Mutations in a minibinder against a YigZ family protein

The target was a YigZ family protein from Ignavibacteria.

Target sequence: MKIKFLGRNISVKMLKDDKILTIVGQNESILKEKGSQFIAQCFSVKDDKSADKLIEDIKKKYYNASHHCYAYRLINDVFKYSDDGEPNGTAGLRILNAIDHFQLLNVLVVVIRYFGGTKLGVGPLGKVYYNSAIGVLEKSVKIEKYFYYKIFVDVDFKQISSIHHIINNSEVKILNTKYADNVTFELVVKINDVNSFKTKIIDELKGDLIINVDKNIILL

Starting binder sequence: SDEELVRIIASGLAGELTPEDLEKLAAYIRKNGVSKDLSNEEIADLLEGAAKMLRDGDPFFTAEFAQRQFRRIVRILLRQPRFLKILEELE

Backbone model:
């Protein structure tokens, strides 16, 4: 989208993202600074409920740690961060900044601190939290995941080869095929391709089909 | 005000965000909202935290973080017809 402000043209990237970058599984790294130990853990998470549950479990497991600071980024601009008793703005936002440095979504990072030495100032402490989160994320394997709709297409048996021809010439995947009175294809189609795919199959089958789009978006 | 919002957006899209701009944007969001689905209070808190980081921290890394949060806010605003209309009227 191009927006004109104060006699200047400014471009804003407004295309709806069709993919995200995330991590595979989980990782851990340890950083020591001035007698304190910082255990950074990162996790692939799908929603805020699972992220929050994992945070609770980590707090129980490391109940004797001084602080359990964290941040997460999810799809749909969902985020959260916590300083967990560190000075305001020293831990959670720094961890969130580390996630943003790698442009990751569906990632939780927890930095567990065992105090064991000299107090750090606010600036140096914030840098340790940032570097701890960076360290665990840097070693993590990154993977792209794409947004899909699930589509159910019901056709007569005589049209099976036509459907397969269309699918084979596209990036559409078949999850399942059910054979009953008609044939039902369970497909996943990238969100940006749905309209063009629907138009193509309707045209090729001359409208002799039933299409249902599941409104729930799948990230694969 | 709507005029102040547009000026802050123009400045931020040009890469010239200040801590004061972030605080004004946070105040605007607390008063007017920016999303029905997201916590406007949490978004405003993030902007104020980014302003504080920019004042107190390494300007190189905190400027990049602040700019990323700002671009997210612009994307959220442009999903709302009301805010898109405001931006078009003050071009």
């Amino acid at each position: 989208m191009k927006i004109k402000f104060l006699g200047r043209n400014i471009s804003v990237k407004m295309l709806k993202d069709d993919k995200i970058l995330t991590i595979v599984g989980q990782n851990e790294s340890i950083l020591k600074e001035k007698g304190s130990q910082f255990i950074a853990q990162c996790f692939s998470v799908k929603d805020d409920k699972s992220a929050d549950k994992l945070i609770e479990d980590i707090k129980k497991k490391y109940y004797n740690a001084s602080h359990h600071c964290y941040a997460y980024r999810l799809i749909n601009d969902v985020f959260k961060y916590s300083d967990d008793g560190e000075p305001n703005g020293t831990a959670g936002l720094r961890i969130l900044n580390a996630i943003d440095h790698f442009q990751l979504l569906n990632v939780l990072v927890v930095v567990i601190r065992y105090f064991g030495g000299t107090k750090l100032g606010v600036g140096p402490l914030g840098k340790v939290y940032y570097n701890s989160a960076i360290g665990v994320l840097e070693k993590s394997v990154k993977i792209e995941k794409y947004f899909y709709y699930k589509i159910f297409v019901d056709v007569d048996f005589k049209q099976i080869s036509s459907i397969h021809h269309i699918i084979n010439n596209s990036e559409v995947k078949i999850l399942n095929t059910k054979y009953a009175d008609n044939v039902t294809f369970e497909l996943v189609v990238k969100i940006n391709d749905v309209n063009s795919f629907k138009t193509k199959i309707i045209d090729e089958l001359k409208g002799d089909l039933i299409i249902n789009v599941d409104k729930n978006i799948i990230l694969l | 005000s709507d005029e102040e919002l547009v000026r802050i957006i123009a400045s931020g899209l040009a890469g010239e965000l200040t801590p004061e701009d972030l605080e004004k944007l946070a105040a605007y969001i607390r008063k007017n909202g920016v999303s029905k689905d997201l916590s406007n209070e949490e978004i405003a808190d993030l902007l104020e935290g980014a302003a504080k980081m920019l004042r107190d921290g390494d300007p190189f890394f905190t400027a990049e973080f602040a700019q990323r949060q700002f671009r997210r806010i612009v994307r959220i605003l442009l999903r709302q017809p009301r805010f898109l209309k405001i931006l078009e009227e003050l071009e």

All structures and effects on binding described here were computed, and none was measured.

The first mutant carried L13M and R72E. In the starting binder, Leu13 on helix 1 lay against target Phe5, Ile10 and Val12, while Arg72 on helix 4 rested on target Arg73 and formed a salt bridge with Asp100. By the model, the mutant was much less likely to bind, so the starting design remained the incumbent, the best so far. Met13 reached only Ile10, and Glu72 lost the bridge and just grazed Arg73. These losses probably outweighed any relief from separating two arginines.

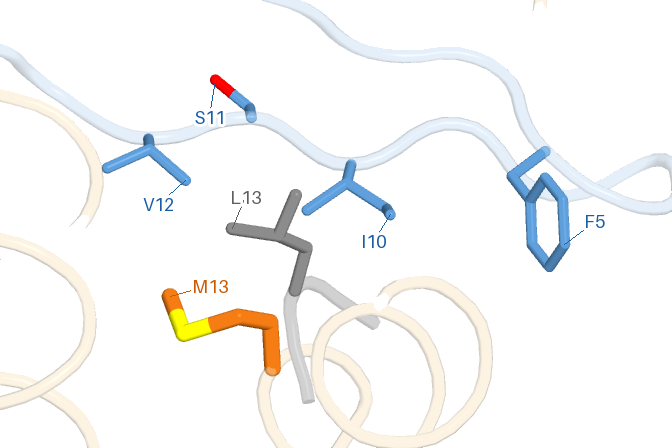
Binder mutation L13M, with the old side chain in gray, the new one in orange, and target Phe5, Ile10, Ser11 and Val12 in blue. In every panel, a dashed line is a polar contact in that particular model; the text goes by what most predictions agree on, which may be fewer bonds.

L38N and R68F altered the binder's loop residue Leu38, which touched target Asp77 and Val78, and Arg68 on helix 4, which leaned on target Asp100. The model made binding far less likely. It could not place the binder reliably, so no contacts explain the result, though a polar asparagine may have been a poor neighbour for Val78.

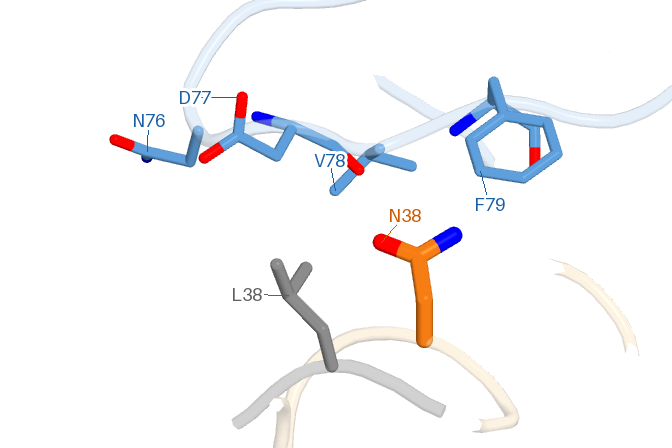
Binder mutation L38N beside target Asn76, Asp77, Val78 and Phe79.

L46A was paired with R75H. Binder Leu46 on helix 3 sat against target Phe79 and Tyr81, and Arg75 on helix 4 touched target Met14 and paired with the charge of Asp77. This mutant was much less likely to bind in the prediction, and no dependable arrangement of the complex emerged. Alanine would cover little of the two aromatic rings, and a mostly neutral histidine would be a poor partner for Asp77, so either could have been responsible.

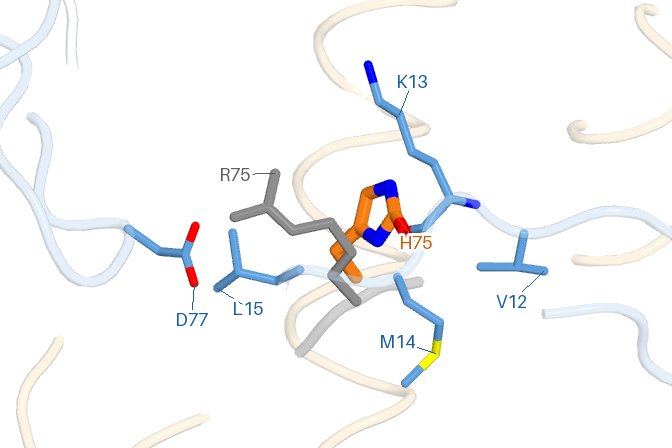
Binder mutation R75H near target Val12, Lys13, Met14, Leu15 and Asp77.

G49A and E91L changed two binder residues with only glancing contacts: Gly49 on helix 3, near target Leu93, and the terminal Glu91, near target Lys4 and Leu6. The model judged the pair less likely to bind than the incumbent. Ala49 now met Leu93, Leu91 lay on target Ile3 and Phe5, and binder Asp58 gained a salt bridge to target Arg94. The added contacts did not explain the decline.

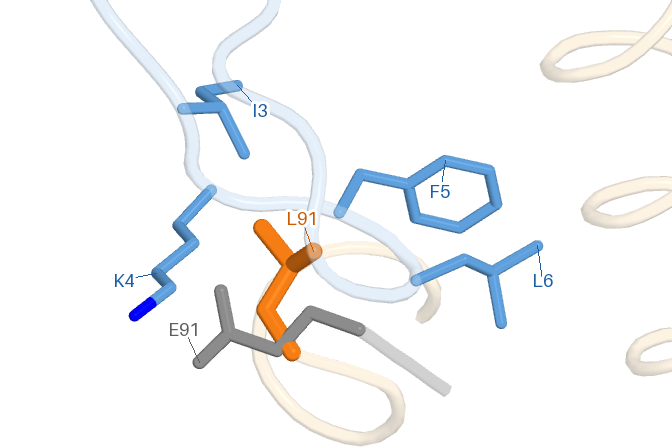
Binder mutation E91L with target Ile3, Lys4, Phe5 and Leu6.

Next came F61Q with F65M. The binder's loop residue Phe61 brushed target Asn97 and Tyr130, and Phe65 on helix 4 covered target Leu93, Leu96 and Asn97. Binding became far less likely, by the model. Gln61 hydrogen-bonded to Asn97, but Met65 lost both leucines, and binder Arg68 and Gln69 let go of target Asp100. This target helix may prefer broad aromatic side chains, although the two mutations were not separated.

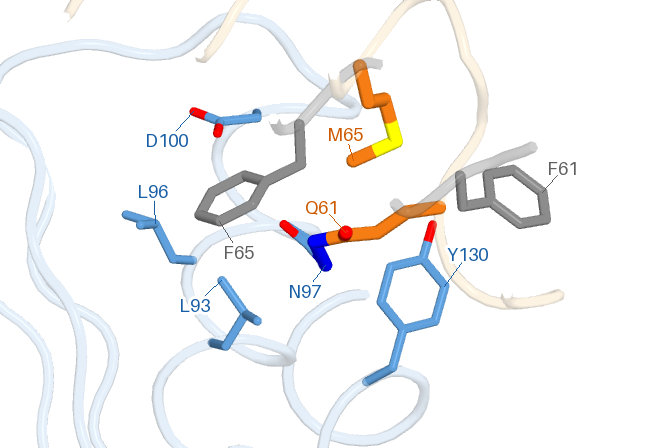
Binder mutations F65M and F61Q with target Leu93, Leu96, Asn97, Asp100 and Tyr130.

A10L enlarged binder Ala10, on helix 1 against target Phe5, while R75K replaced the arginine that engaged target Met14 and Asp77. The predicted likelihood of binding was about the same, and the incumbent stayed. Leu10 kept Phe5 and binder Leu87 picked up target Ile3, but Lys75 lost both partners and only skimmed target Lys13. Either the salt bridge at 75 was dispensable or the added packing offset its loss.

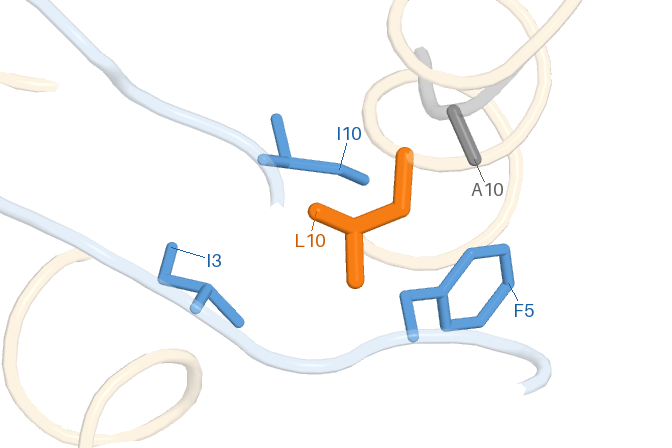
Binder mutation A10L next to target Ile3, Phe5 and Ile10.

L46V and R72A shortened binder Leu46, on target Phe79 and Tyr81, and binder Arg72, which touched target Arg73 and bridged to Asp100. The model found this mutant much less likely to bind and gave it no trustworthy placement. Both positions had featured in earlier large declines, which suggested that the original residues mattered, though neither was changed alone.

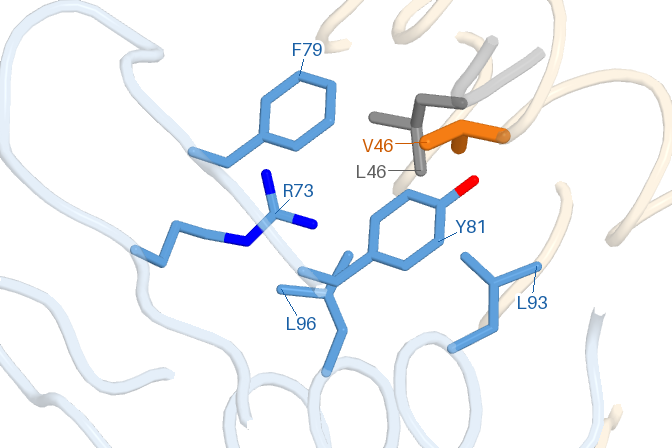
Binder mutation L46V among target Arg73, Phe79, Tyr81, Leu93 and Leu96.

L38V and F65W returned to binder Leu38, beside target Asp77 and Val78, and binder Phe65, over target Leu93, Leu96 and Asn97. This mutant was more likely to bind, by the model, and became the incumbent with both mutations. Val38 settled against target Val78 and Phe79. Trp65 lay on Leu93, Asn97 and Asp100 of the target and hydrogen-bonded to the latter two, while binder Asp58 bridged to target Arg94. Tryptophan offers a wide ring and a hydrogen-bond donor, which plausibly suited this partly polar helix, but valine may have contributed too.

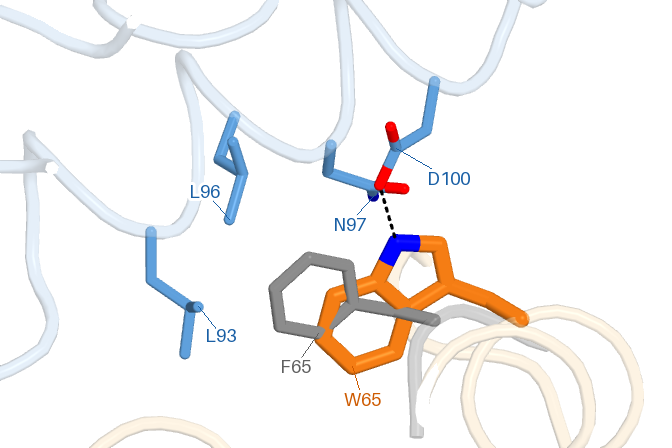
Binder mutation F65W against target Leu93, Leu96, Asn97 and Asp100.

L13W was tried alone, where the incumbent's Leu13 touched target Ile10 and Val12. In the prediction it was about as likely to bind, and it was not kept. Trp13 contacted only Ile10, and binder Leu78 lost target Met14, so the larger ring apparently found no extra surface to cover.

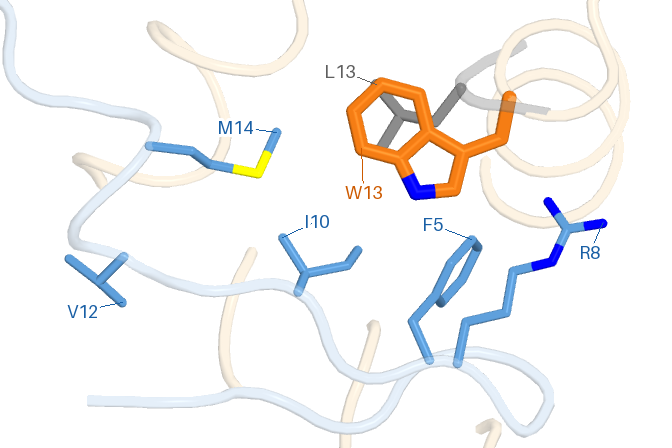
Binder mutation L13W with target Phe5, Arg8, Ile10, Val12 and Met14.

E42N replaced binder Glu42 on helix 3, which rested against target Lys80. The model rated binding more likely, and the mutation was carried forward. Asn42 touched both Phe79 and Lys80 of the target and hydrogen-bonded to the Phe79 backbone, although binder Trp65 lost its packing against target Asn97 and Asp100. A short amide can both donate and accept hydrogen bonds, which probably matched the backbone of this strand better than glutamate did.

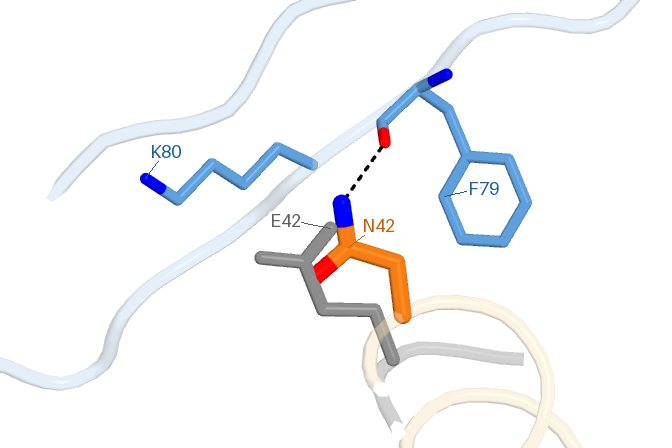
Binder mutation E42N beside target Phe79 and Lys80.

M53Q put a polar side chain of similar length in place of binder Met53, which lay on target Leu93 from helix 3. The mutant was computed to be less likely to bind. Gln53 made no lasting contact with the target, suggesting that hydrophobic cover at this spot had been useful.

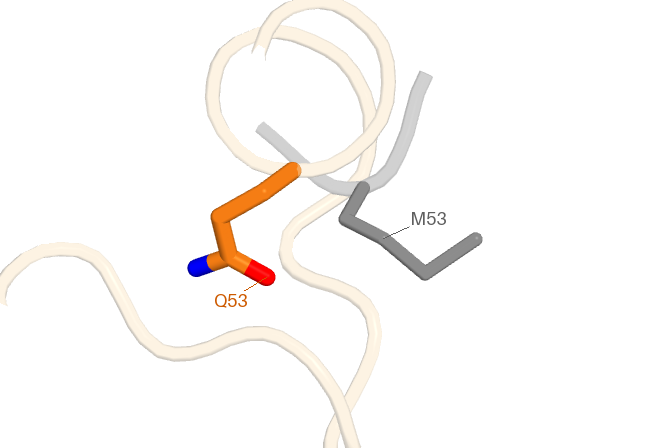
Binder mutation M53Q, with the old binder laid onto the new pose and no target residue near enough to draw.

G33P and Q69D changed binder Gly33, a loop residue with no regular target contact, and Gln69 on helix 4, which hydrogen-bonded to target Arg73. Binding was less likely, according to the model. Pro33 stayed clear of the target. Asp69 formed a salt bridge with Arg73 but also sat near target Asp100, and the hydrogen bond from binder Asn42 moved from the backbone of target Phe79 to that of Tyr81. Repulsion between the aspartates may have outweighed the bridge, or proline may have strained the loop.

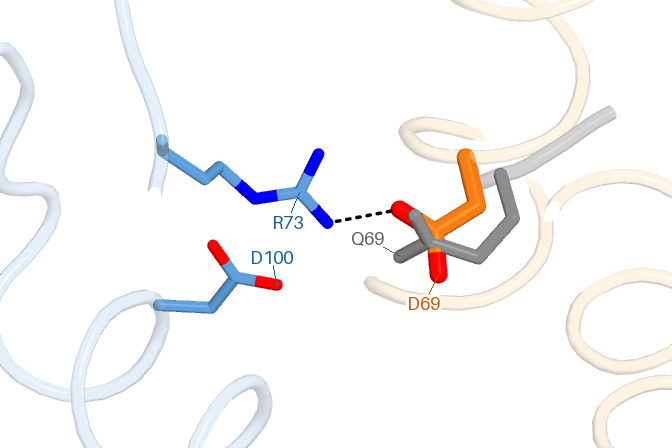
Binder mutation Q69D with target Arg73 and Asp100.

D45K reversed the charge of binder Asp45 on helix 3, whose backbone hydrogen-bonded to target Tyr81. The modelled likelihood of binding hardly moved, and the incumbent was retained. Lys45 kept that bond, added one to the Tyr81 backbone and lay against the tyrosine, without evident benefit.

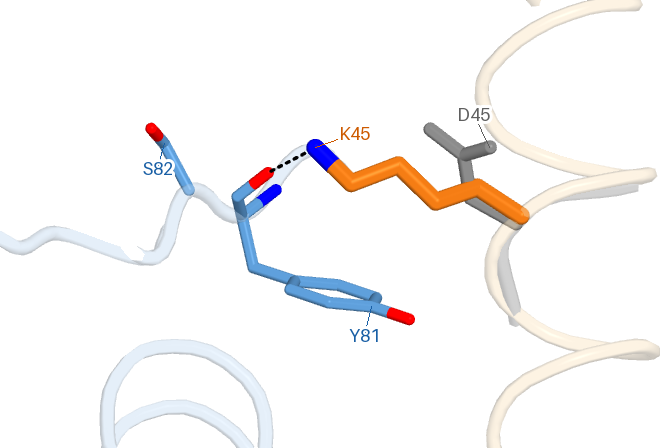
Binder mutation D45K near target Tyr81 and Ser82.

I43V removed one carbon from binder Ile43, on helix 3 against target Phe79. By the model, that left the binder less likely to bind. Val43 still touched Phe79, so no lost partner explained the result, though the smaller side chain may have fitted less snugly against the ring or within the binder itself.

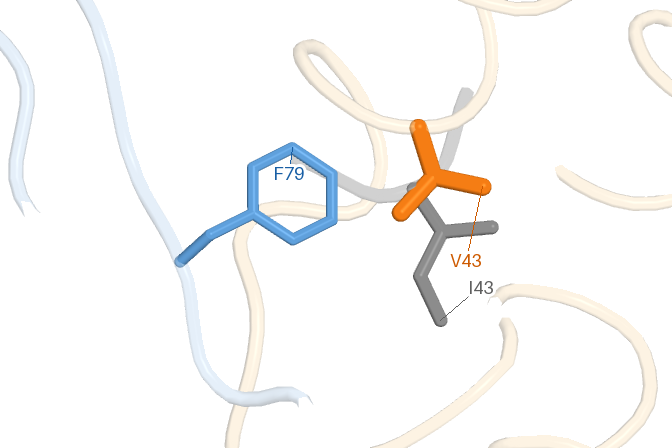
Binder mutation I43V next to target Phe79.

I76E and E91P altered binder Ile76, on helix 4 against target Asp77, and Glu91, which had no stable target contact in the incumbent. The mutant was predicted to be far less likely to bind. Glu76 brought a negative charge close to Asp77, Pro91 only grazed target Phe5 and Leu6, and binder Asn42 and Arg79 lost their hydrogen bonds to the target backbone. Charge repulsion seemed the likeliest cause, though it was not isolated.

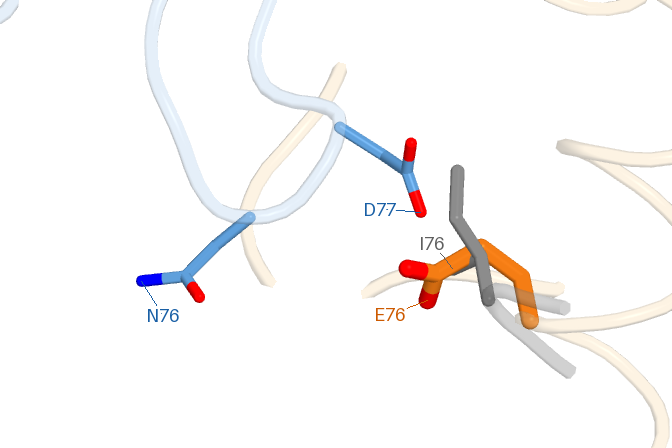
Binder mutation I76E beside target Asn76 and Asp77.

A14I came with L78K. Binder Ala14 on helix 1 lightly touched target Arg8, and Leu78 on helix 4 nestled among target Met1, Ile3, Val12 and Met14. The model saw binding as about equally likely, and neither mutation was adopted. The binder shifted on the target, and neither new side chain held a contact. Packing gained by binder Val38, Trp65 and Arg79 may have compensated for the lost hydrophobic cluster.

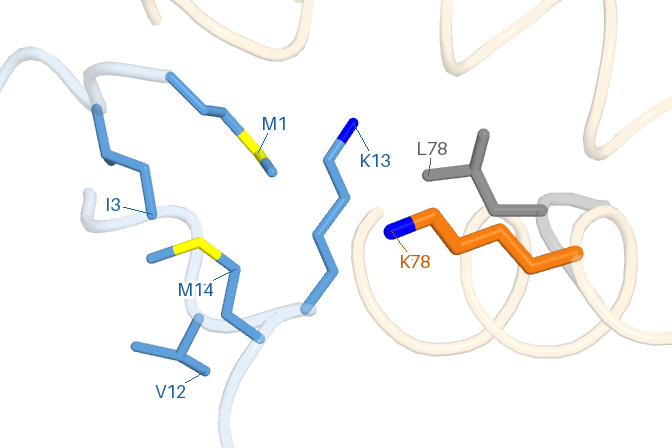
Binder mutation L78K with target Met1, Ile3, Val12, Lys13 and Met14.

L46E and M53F both fell on binder helix 3, where Leu46 covered target Phe79 and Tyr81 and Met53 touched target Leu93. Binding was much less likely in the model. Phe53 kept Leu93, while Glu46 kept Phe79, left Tyr81 and formed a salt bridge with target Arg73. Binder Trp65 lost Leu93, and binder Arg72 switched its bridge from target Asp100 to Asp77. Alanine, valine and glutamate at 46 had all accompanied large declines, consistent with a need for leucine's hydrophobic reach, although each came with a second mutation.

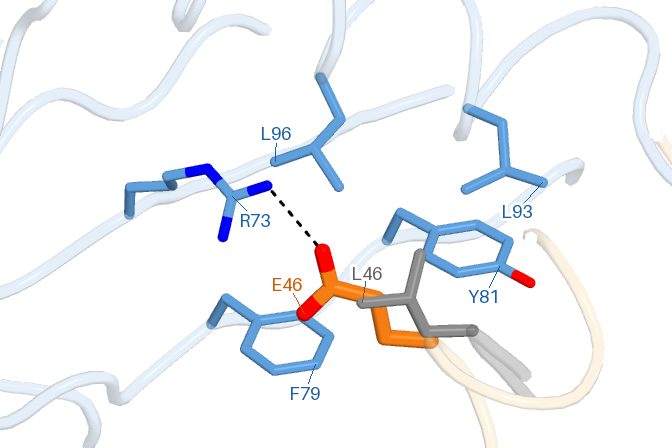
Binder mutation L46E among target Arg73, Phe79, Tyr81, Leu93 and Leu96.

D45K was then combined with G49D. Binder Asp45 bonded to target Tyr81 through its backbone, and Gly49, a helical turn away, scarcely reached target Leu93. The model found this mutant more likely to bind, and both mutations were kept. Lys45 again lay on Tyr81 and bonded to its backbone, while Asp49 hydrogen-bonded to target Tyr81 and Asn88 and pressed against Leu93. Target Arg94 lost its bridge to binder Asp58 but gained contact with binder Phe60. Because D45K alone had made little difference, the gain probably came from the polar contacts of Asp49, perhaps supported by the nearby lysine.

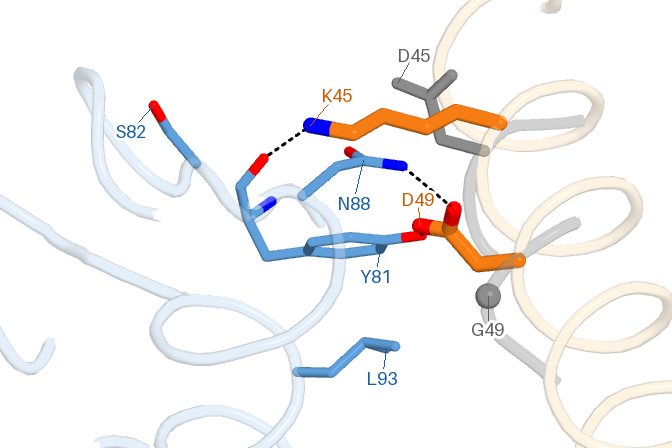
Binder mutations D45K and G49D with target Tyr81, Ser82, Asn88 and Leu93.

That mutant was the best design overall. It carried L38V, E42N, D45K, G49D and F65W, and by the model it was far more likely to bind than the starting design.

Final binder sequence: SDEELVRIIASGLAGELTPEDLEKLAAYIRKNGVSKDVSNENIAKLLEDAAKMLRDGDPFFTAEWAQRQFRRIVRILLRQPRFLKILEELE

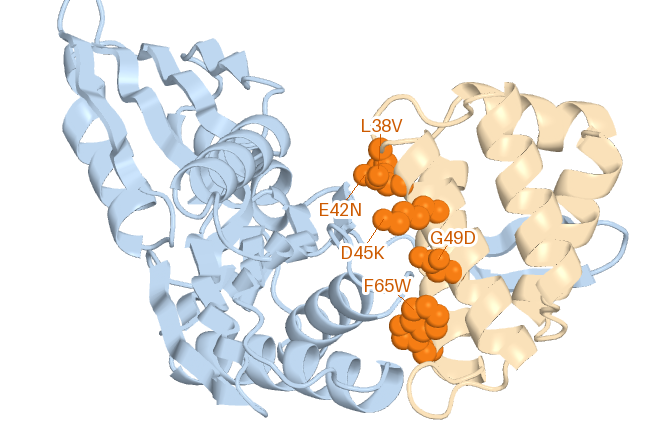
The whole final complex, with the target in pale blue, the binder in pale orange, and side chains that differ from the start as orange spheres.

The predictions favored a binder that met the target strand around Phe79 and Tyr81 with hydrophobic side chains and short hydrogen-bonding ones. On the binder, Val38, Ile43 and Leu46 supplied packing, Asn42 bonded to the strand's backbone, and Asp49, alongside Lys45, reached target Tyr81 and Asn88. Near the target helix bearing Leu93 and Asn97, they favored methionine at binder position 53 and aromatic rings at 61 and 65, with tryptophan at 65. The target's neighbouring Arg73 and Asp100 were best met by a neutral Gln69 and a positive Arg72. Binder Leu13 and Leu78 covered the target's hydrophobic N-terminal strands and Arg75 paired with target Asp77, but these three tolerated some replacements.

The predictions disfavored shortening binder Ile43 or making Met53 polar. On the less certain evidence of paired mutations, they also disfavored a smaller or charged residue at 46, asparagine at 38, loss of Arg72 or of the rings at 61 and 65, and acidic side chains at 69 or 76, next to the target's own Asp100 and Asp77.